Researcher: How does a minibinder grip an exposed strand edge flanked by both greasy and charged side chains? That is the problem posed by this DUF2750 domain-containing protein from an unclassified Mesobacillus.

Target: MNQKEFEAVIRQPAKIRYEYFIKKAADYEEVWGLYHDGWATAKDEMERLLLPLFPNEKFAEAFVKDEWEACTPKRIELEDLLEKWIPGMKADGIKPSNFPADIDSAVVDVDVLQQSLLAELENY

Starting binder: MIELLVKDKLLVVRIKLEEIFEGFEILLRIPKEEVPPEIIEKIREAAKSKGKKEFYGISLSEFSPEDIEKLAELLKKYQLR

Folding the sequences together gives this model.
Amino acid sequence: MNQKEFEAVIRQPAKIRYEYFIKKAADYEEVWGLYHDGWATAKDEMERLLLPLFPNEKFAEAFVKDEWEACTPKRIELEDLLEKWIPGMKADGIKPSNFPADIDSAVVDVDVLQQSLLAELENY
Amino acid sequence: MIELLVKDKLLVVRIKLEEIFEGFEILLRIPKEEVPPEIIEKIREAAKSKGKKEFYGISLSEFSPEDIEKLAELLKKYQLR
């Protein structure tokens, strides 16, 4: 991914970035979280526990600032996300925040994330 | 459905895409200084009048048509970026 693509994608609205995230996660069979003595989560303004996820390392690195500055991007295999993480997040009440930015983010139920990924995987 | 919450220096806008993507929402964070002050005050007053103490979202249906128009223009600015 070149710098021009990077800049174009991060400027898109959250809904478009969600679609990009799903496509890339299915294509490369990976997602990226943030790690610092455990997987990083945060509470949103409604006190919901959110797990930030990114389509590749470079996008995750760009998010490592301010409250996240101690974190390191860490890869999660797509199969693990689908088989282990999604069920565990549902049980623990953790929602995915897919490809967040400062101004906007897409927050979805784990069932929605699962459906999106499974539907996209049918293209491969 | 749109819900509004004032937290710290931000207006947080919850856009729930219920018709097609139940369980899918967009959070939009707008600096308070970009929001007409009367809108901020109305959100705070509505939260007090309902007796809720924290993390309270106010439905857009609780606002006048004039205030809804102001909010719509603001949201277009952020949705078109």

Modeller: The binder's third strand pairs with the target's backbone between I103 and D109. All structures here are computed, and every outcome reflects a prediction model's assessment of the interface, not a measurement. Each step modifies the reference, meaning the best design so far.

Researcher: What do the replacements L28M/I68R do?

Modeller: Predicted affinity is higher, making this the reference. On the third strand, residue 28 shifts from target I103 to D104. Helical position 68 has no stable target contact before or after, but neither replacement can be credited alone.

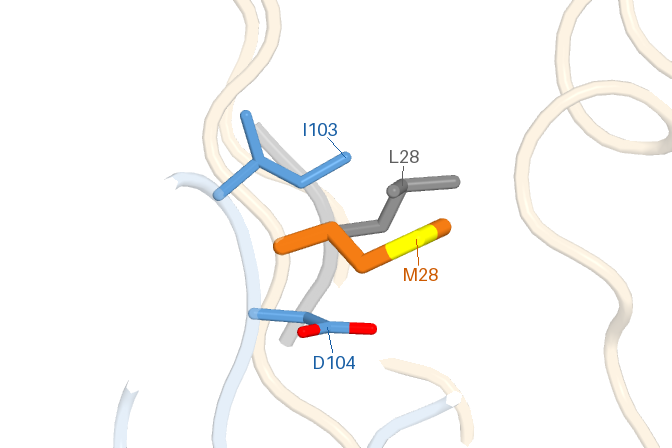
L28M beside target I103 and D104, with the old side chain gray, the new orange and target residues blue. Only one of the repeated predictions is pictured each time, with dashes for its possible hydrogen bonds; a bond that most other predictions lack is treated as absent in the text.

Researcher: And K7R/Y56E/E69K?

Modeller: It comes out ahead in the prediction, and all three are kept. On the first strand, R7 still lies against target E45, adding a hydrogen bond to its backbone and a salt bridge to target E47. Arginine's branched, charged tip plausibly explains the gain, as positions 56 and 69 make no lasting contact.

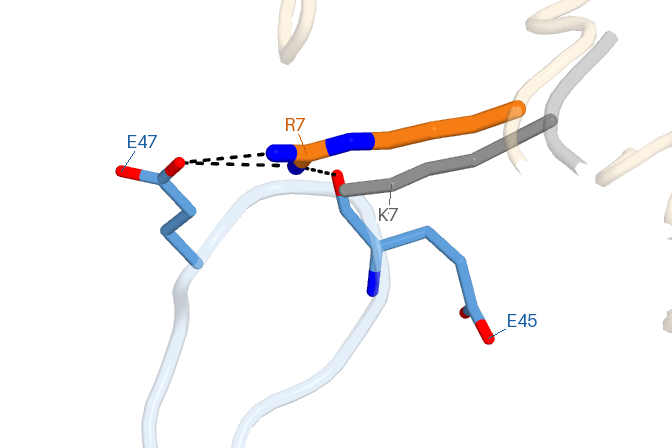
K7R with target E45 and E47.

Researcher: What about F21Y/E25D/F55I?

Modeller: Predicted affinity is lower, so the reference stands. Loop residue 21 loses target V112 and Q115, perhaps because a hydroxyl suits that spot poorly. Binder D25 and I55 keep their partners, though either could contribute.

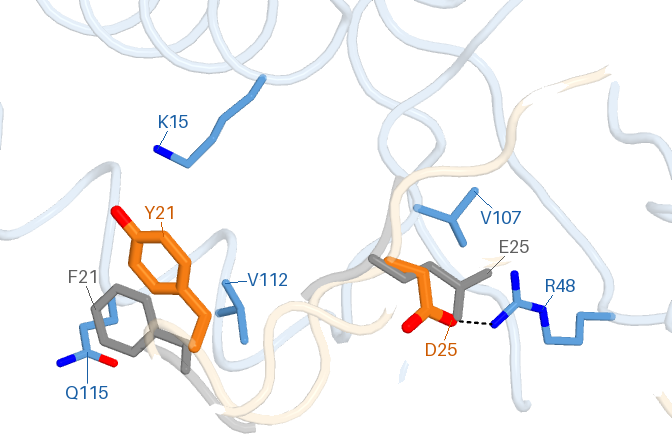
E25D and F21Y near target R48, V107, V112 and Q115.

Researcher: L27Y/R29L?

Modeller: It is far less likely to bind, by the model, which finds no reliable arrangement. In the reference, binder L27 rests on target V107 and binder R29 forms a salt bridge with target E45. Added bulk and lost charge may upset the strand pairing.

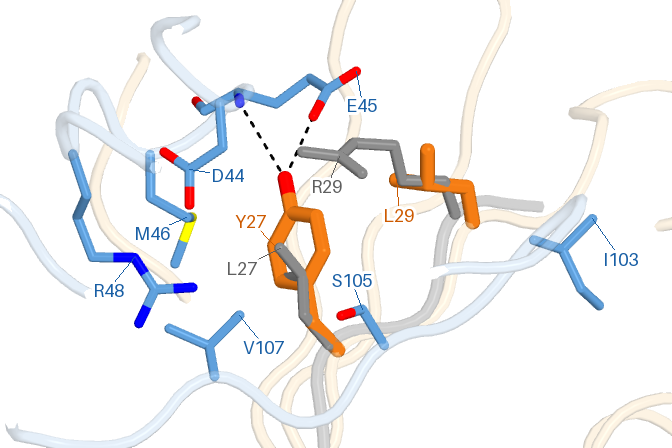
L27Y and R29L with target E45, I103, S105 and V107.

Researcher: How does R7T/I26A/F55Q fare?

Modeller: It falls far behind in the prediction. Threonine gives up the bonds to target E45 and E47, alanine only grazes the target where isoleucine covered A14, K15 and A106, and loop residue 55 leaves target M46. The losses probably add up.

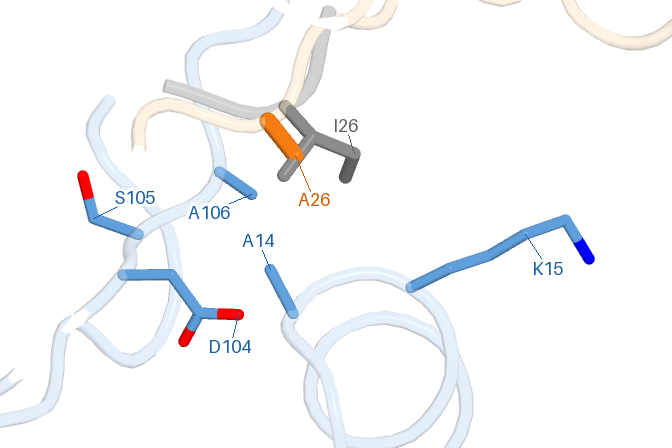
I26A near target A14, K15 and A106.

Researcher: And V12I/F21W/F24M?

Modeller: Predicted affinity is much lower. Binder I12 keeps its partners, but W21 moves from target V112 and Q115 to K15, and binder M24 loses target A106. Flexible methionine may fill that space less well than a flat ring.

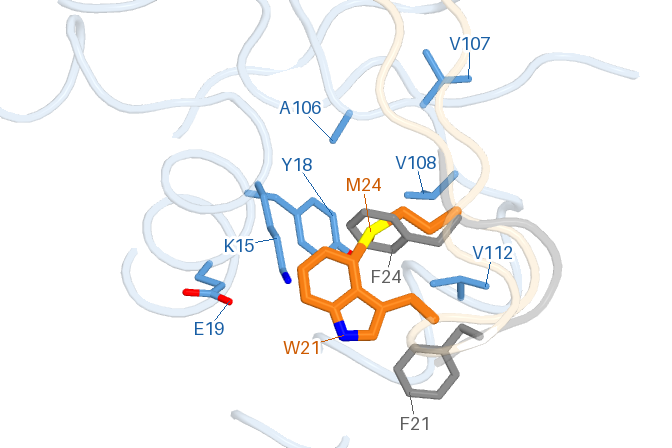
F24M and F21W among target K15, Y18, A106, V108 and V112.

Researcher: What happens with R14Q/K16F/I20E?

Modeller: This is more likely to bind, by the model, and becomes the reference. On the second strand, Q14 still touches target M46 but removes a positive charge near target R48, plausibly easing repulsion. Positions 16 and 20 make little or no contact. Meanwhile binder F21 gains target Y18, binder F24 gains target K15, and binder I26 loses its packing.

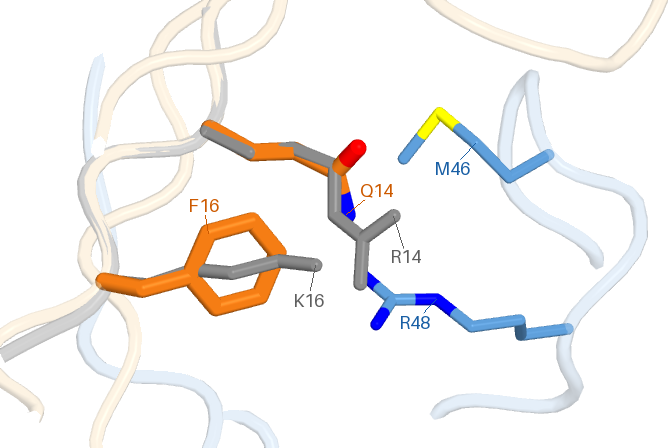
R14Q and K16F with target M46 and R48.

Researcher: L10Y/F24Y/E25M?

Modeller: It comes out far behind in the prediction, with no trustworthy placement. Methionine cannot reproduce binder E25's salt bridge to target R48, and tyrosine brings a hydroxyl to where F24 met target A106 and V108. Either might be responsible; binder L10 only skimmed the target.

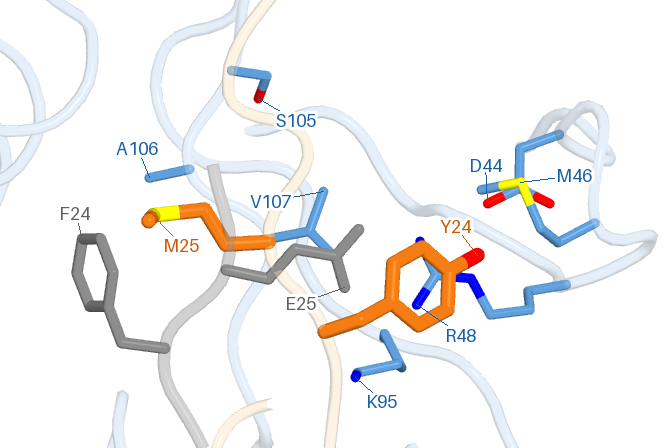
F24Y and E25M laid onto the reference pose, near target R48, A106 and V107.

Researcher: What about E20D/F24H/F55Q?

Modeller: Predicted affinity is far lower. Binder H24 loses target K15 and A106, binder Q55 lets go of target M46 and E47, and position 20 stays peripheral. Polar side chains seem poor substitutes for these phenyl rings.

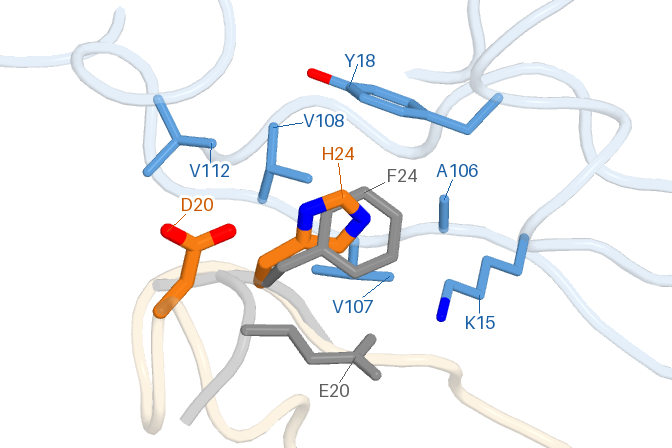
F24H and E20D near target K15, Y18, A106, V108 and V112.

Researcher: And V12A/E25R/F55W?

Modeller: The model makes binding much less likely. Binder R25 keeps its backbone hydrogen bond but faces target R48 with a like charge, presumably turning attraction into repulsion. The smaller A12 loses target M46, while W55 retains its partners.

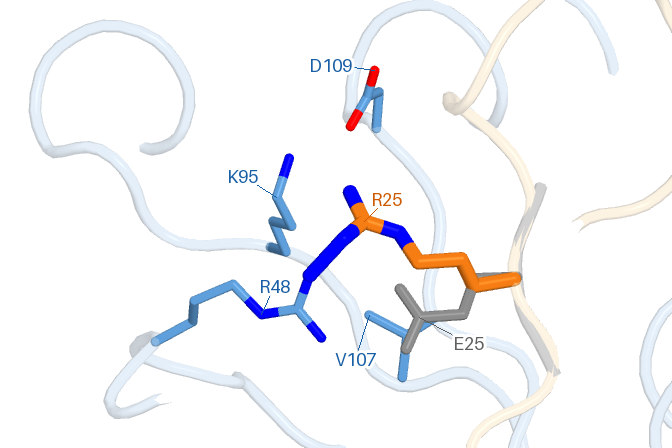
E25R with target R48, K95, V107 and D109.

Researcher: How about E25D/R81L?

Modeller: It comes out behind in the prediction. Aspartate keeps the salt bridge to target R48 but no longer packs against target V107, suggesting that length matters alongside charge. At the binder's end, L81 gains only a glancing contact with target R11.

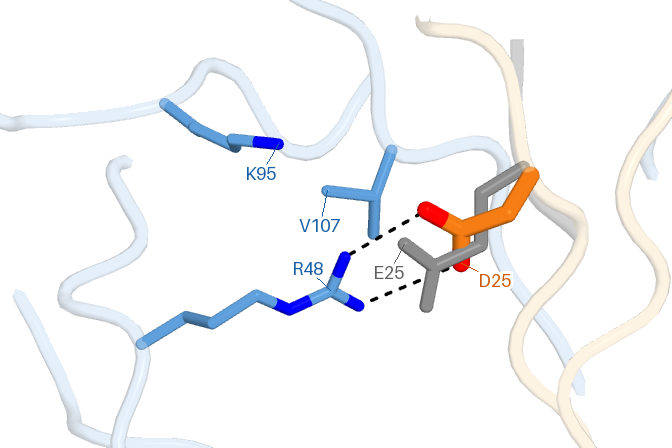
E25D beside target R48, K95 and V107.

Researcher: L27A/R29E/F55Y?

Modeller: Binding is far less likely, by the model, and no dependable complex emerges. Judging from the reference, alanine would cover less of target V107, and glutamate would repel target E45. The tyrosine's share is unknown.

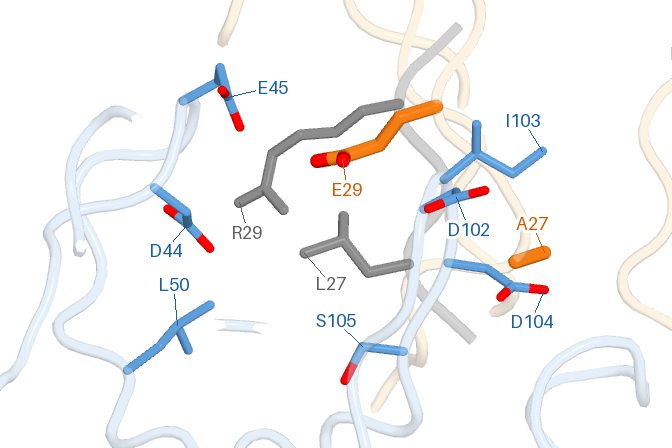
L27A and R29E laid onto the reference pose, near target E45, I103 and S105.

Researcher: What does E25R/F55M give?

Modeller: Much lower predicted affinity. Arginine lies against target R48 and V107, but that apparently cannot offset trading a salt bridge for like charges. Binder M55 also loses target M46.

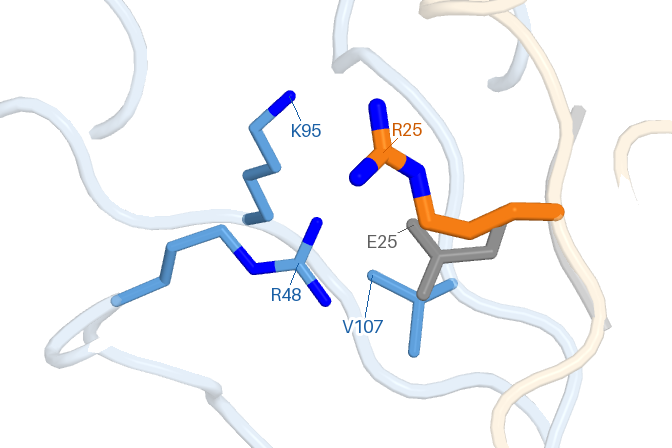
E25R beside target R48, K95 and V107.

Researcher: And L5E/Q14R?

Modeller: It trails far behind in the prediction. First-strand residue 5 loses target E45 and M46, probably because glutamate is unwelcome beside an acidic loop. Binder R14 restores the positive charge near target R48.

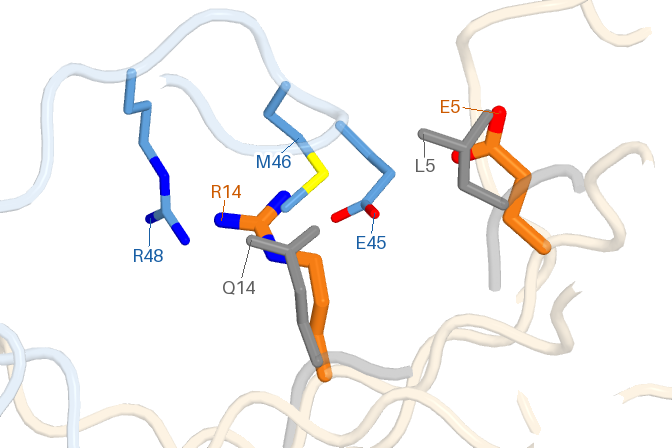
Q14R and L5E with target E45, M46 and R48.

Researcher: What about L5N/R7K/E25L?

Modeller: Predicted affinity is sharply lower, and the binder docks differently. Its N5 and K7 now bond to the backbone around target T41, while its L25 meets target I103. Losing the original anchors at target M46, E47 and R48 may permit the shift.

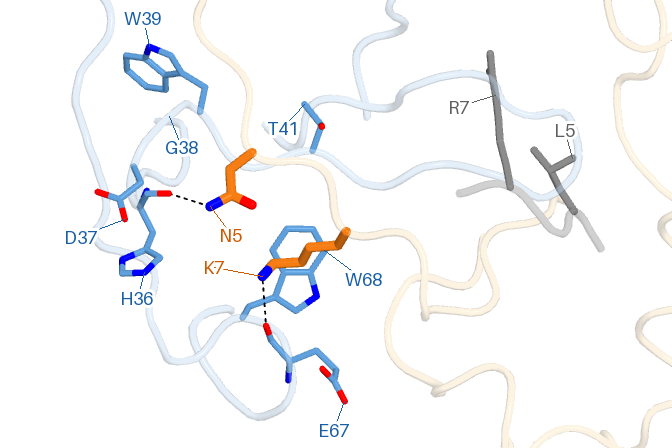
L5N and R7K near target H36, W39, T41 and W68, with the old binder laid onto the new pose.

Researcher: And L5K/E25Y/F55E?

Modeller: It lands far behind in the prediction. Binder K5 merely brushes target M46, binder E55 disengages, and Y25 holds target V107 without the salt bridge. Charges of either sign seem unable to replace hydrophobic cover around that methionine.

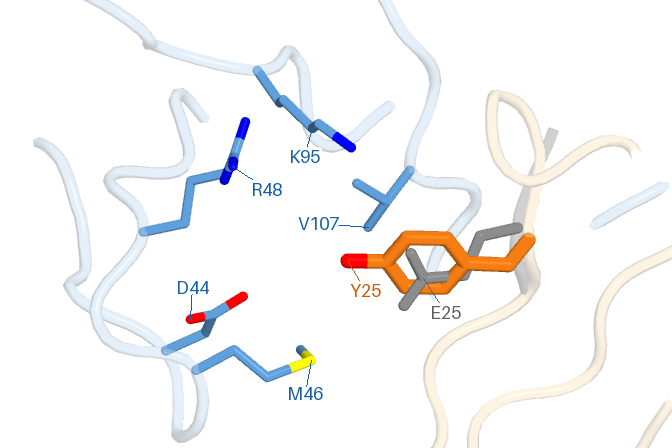
E25Y with target M46, R48 and V107.

Researcher: Which design is best overall?

Modeller: The one carrying L28M/I68R, K7R/Y56E/E69K and R14Q/K16F/I20E. Its predicted affinity is far higher than the starting binder's, and its interface is modelled with confidence.

Final binder: MIELLVRDKLLVVQIFLEEEFEGFEILMRIPKEEVPPEIIEKIREAAKSKGKKEFEGISLSEFSPEDRKKLAELLKKYQLR

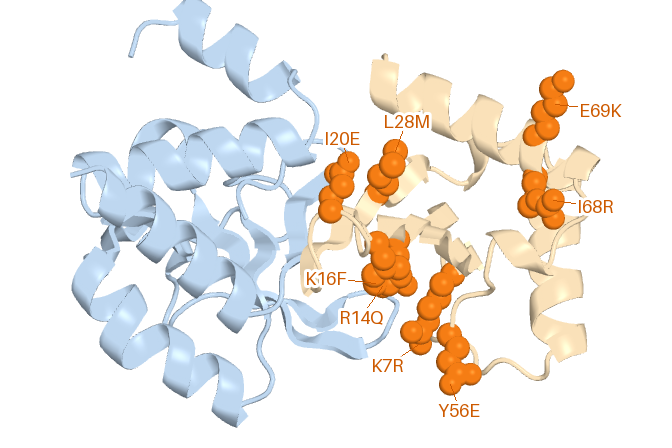
The final complex, with the target pale blue, the binder pale orange and changed side chains as orange spheres.

Researcher: So what does this target want from a binder?

Modeller: Replacements came in groups, so individual roles are inferred. The predictions favor a paired strand with phenylalanine at 24 against target Y18, A106 and V108, glutamate at 25 reaching target R48, leucine at 27 on target V107, and arginine at 29 meeting target E45. They favor hydrophobic L5, V12 and F55 around target M46, arginine at 7 for target E47, neutral glutamine at 14, and phenylalanine at 21 beside target V112. They argue against positive charge near target R48, a shorter or uncharged residue at binder position 25, and polar side chains at binder positions 5, 24 and 55.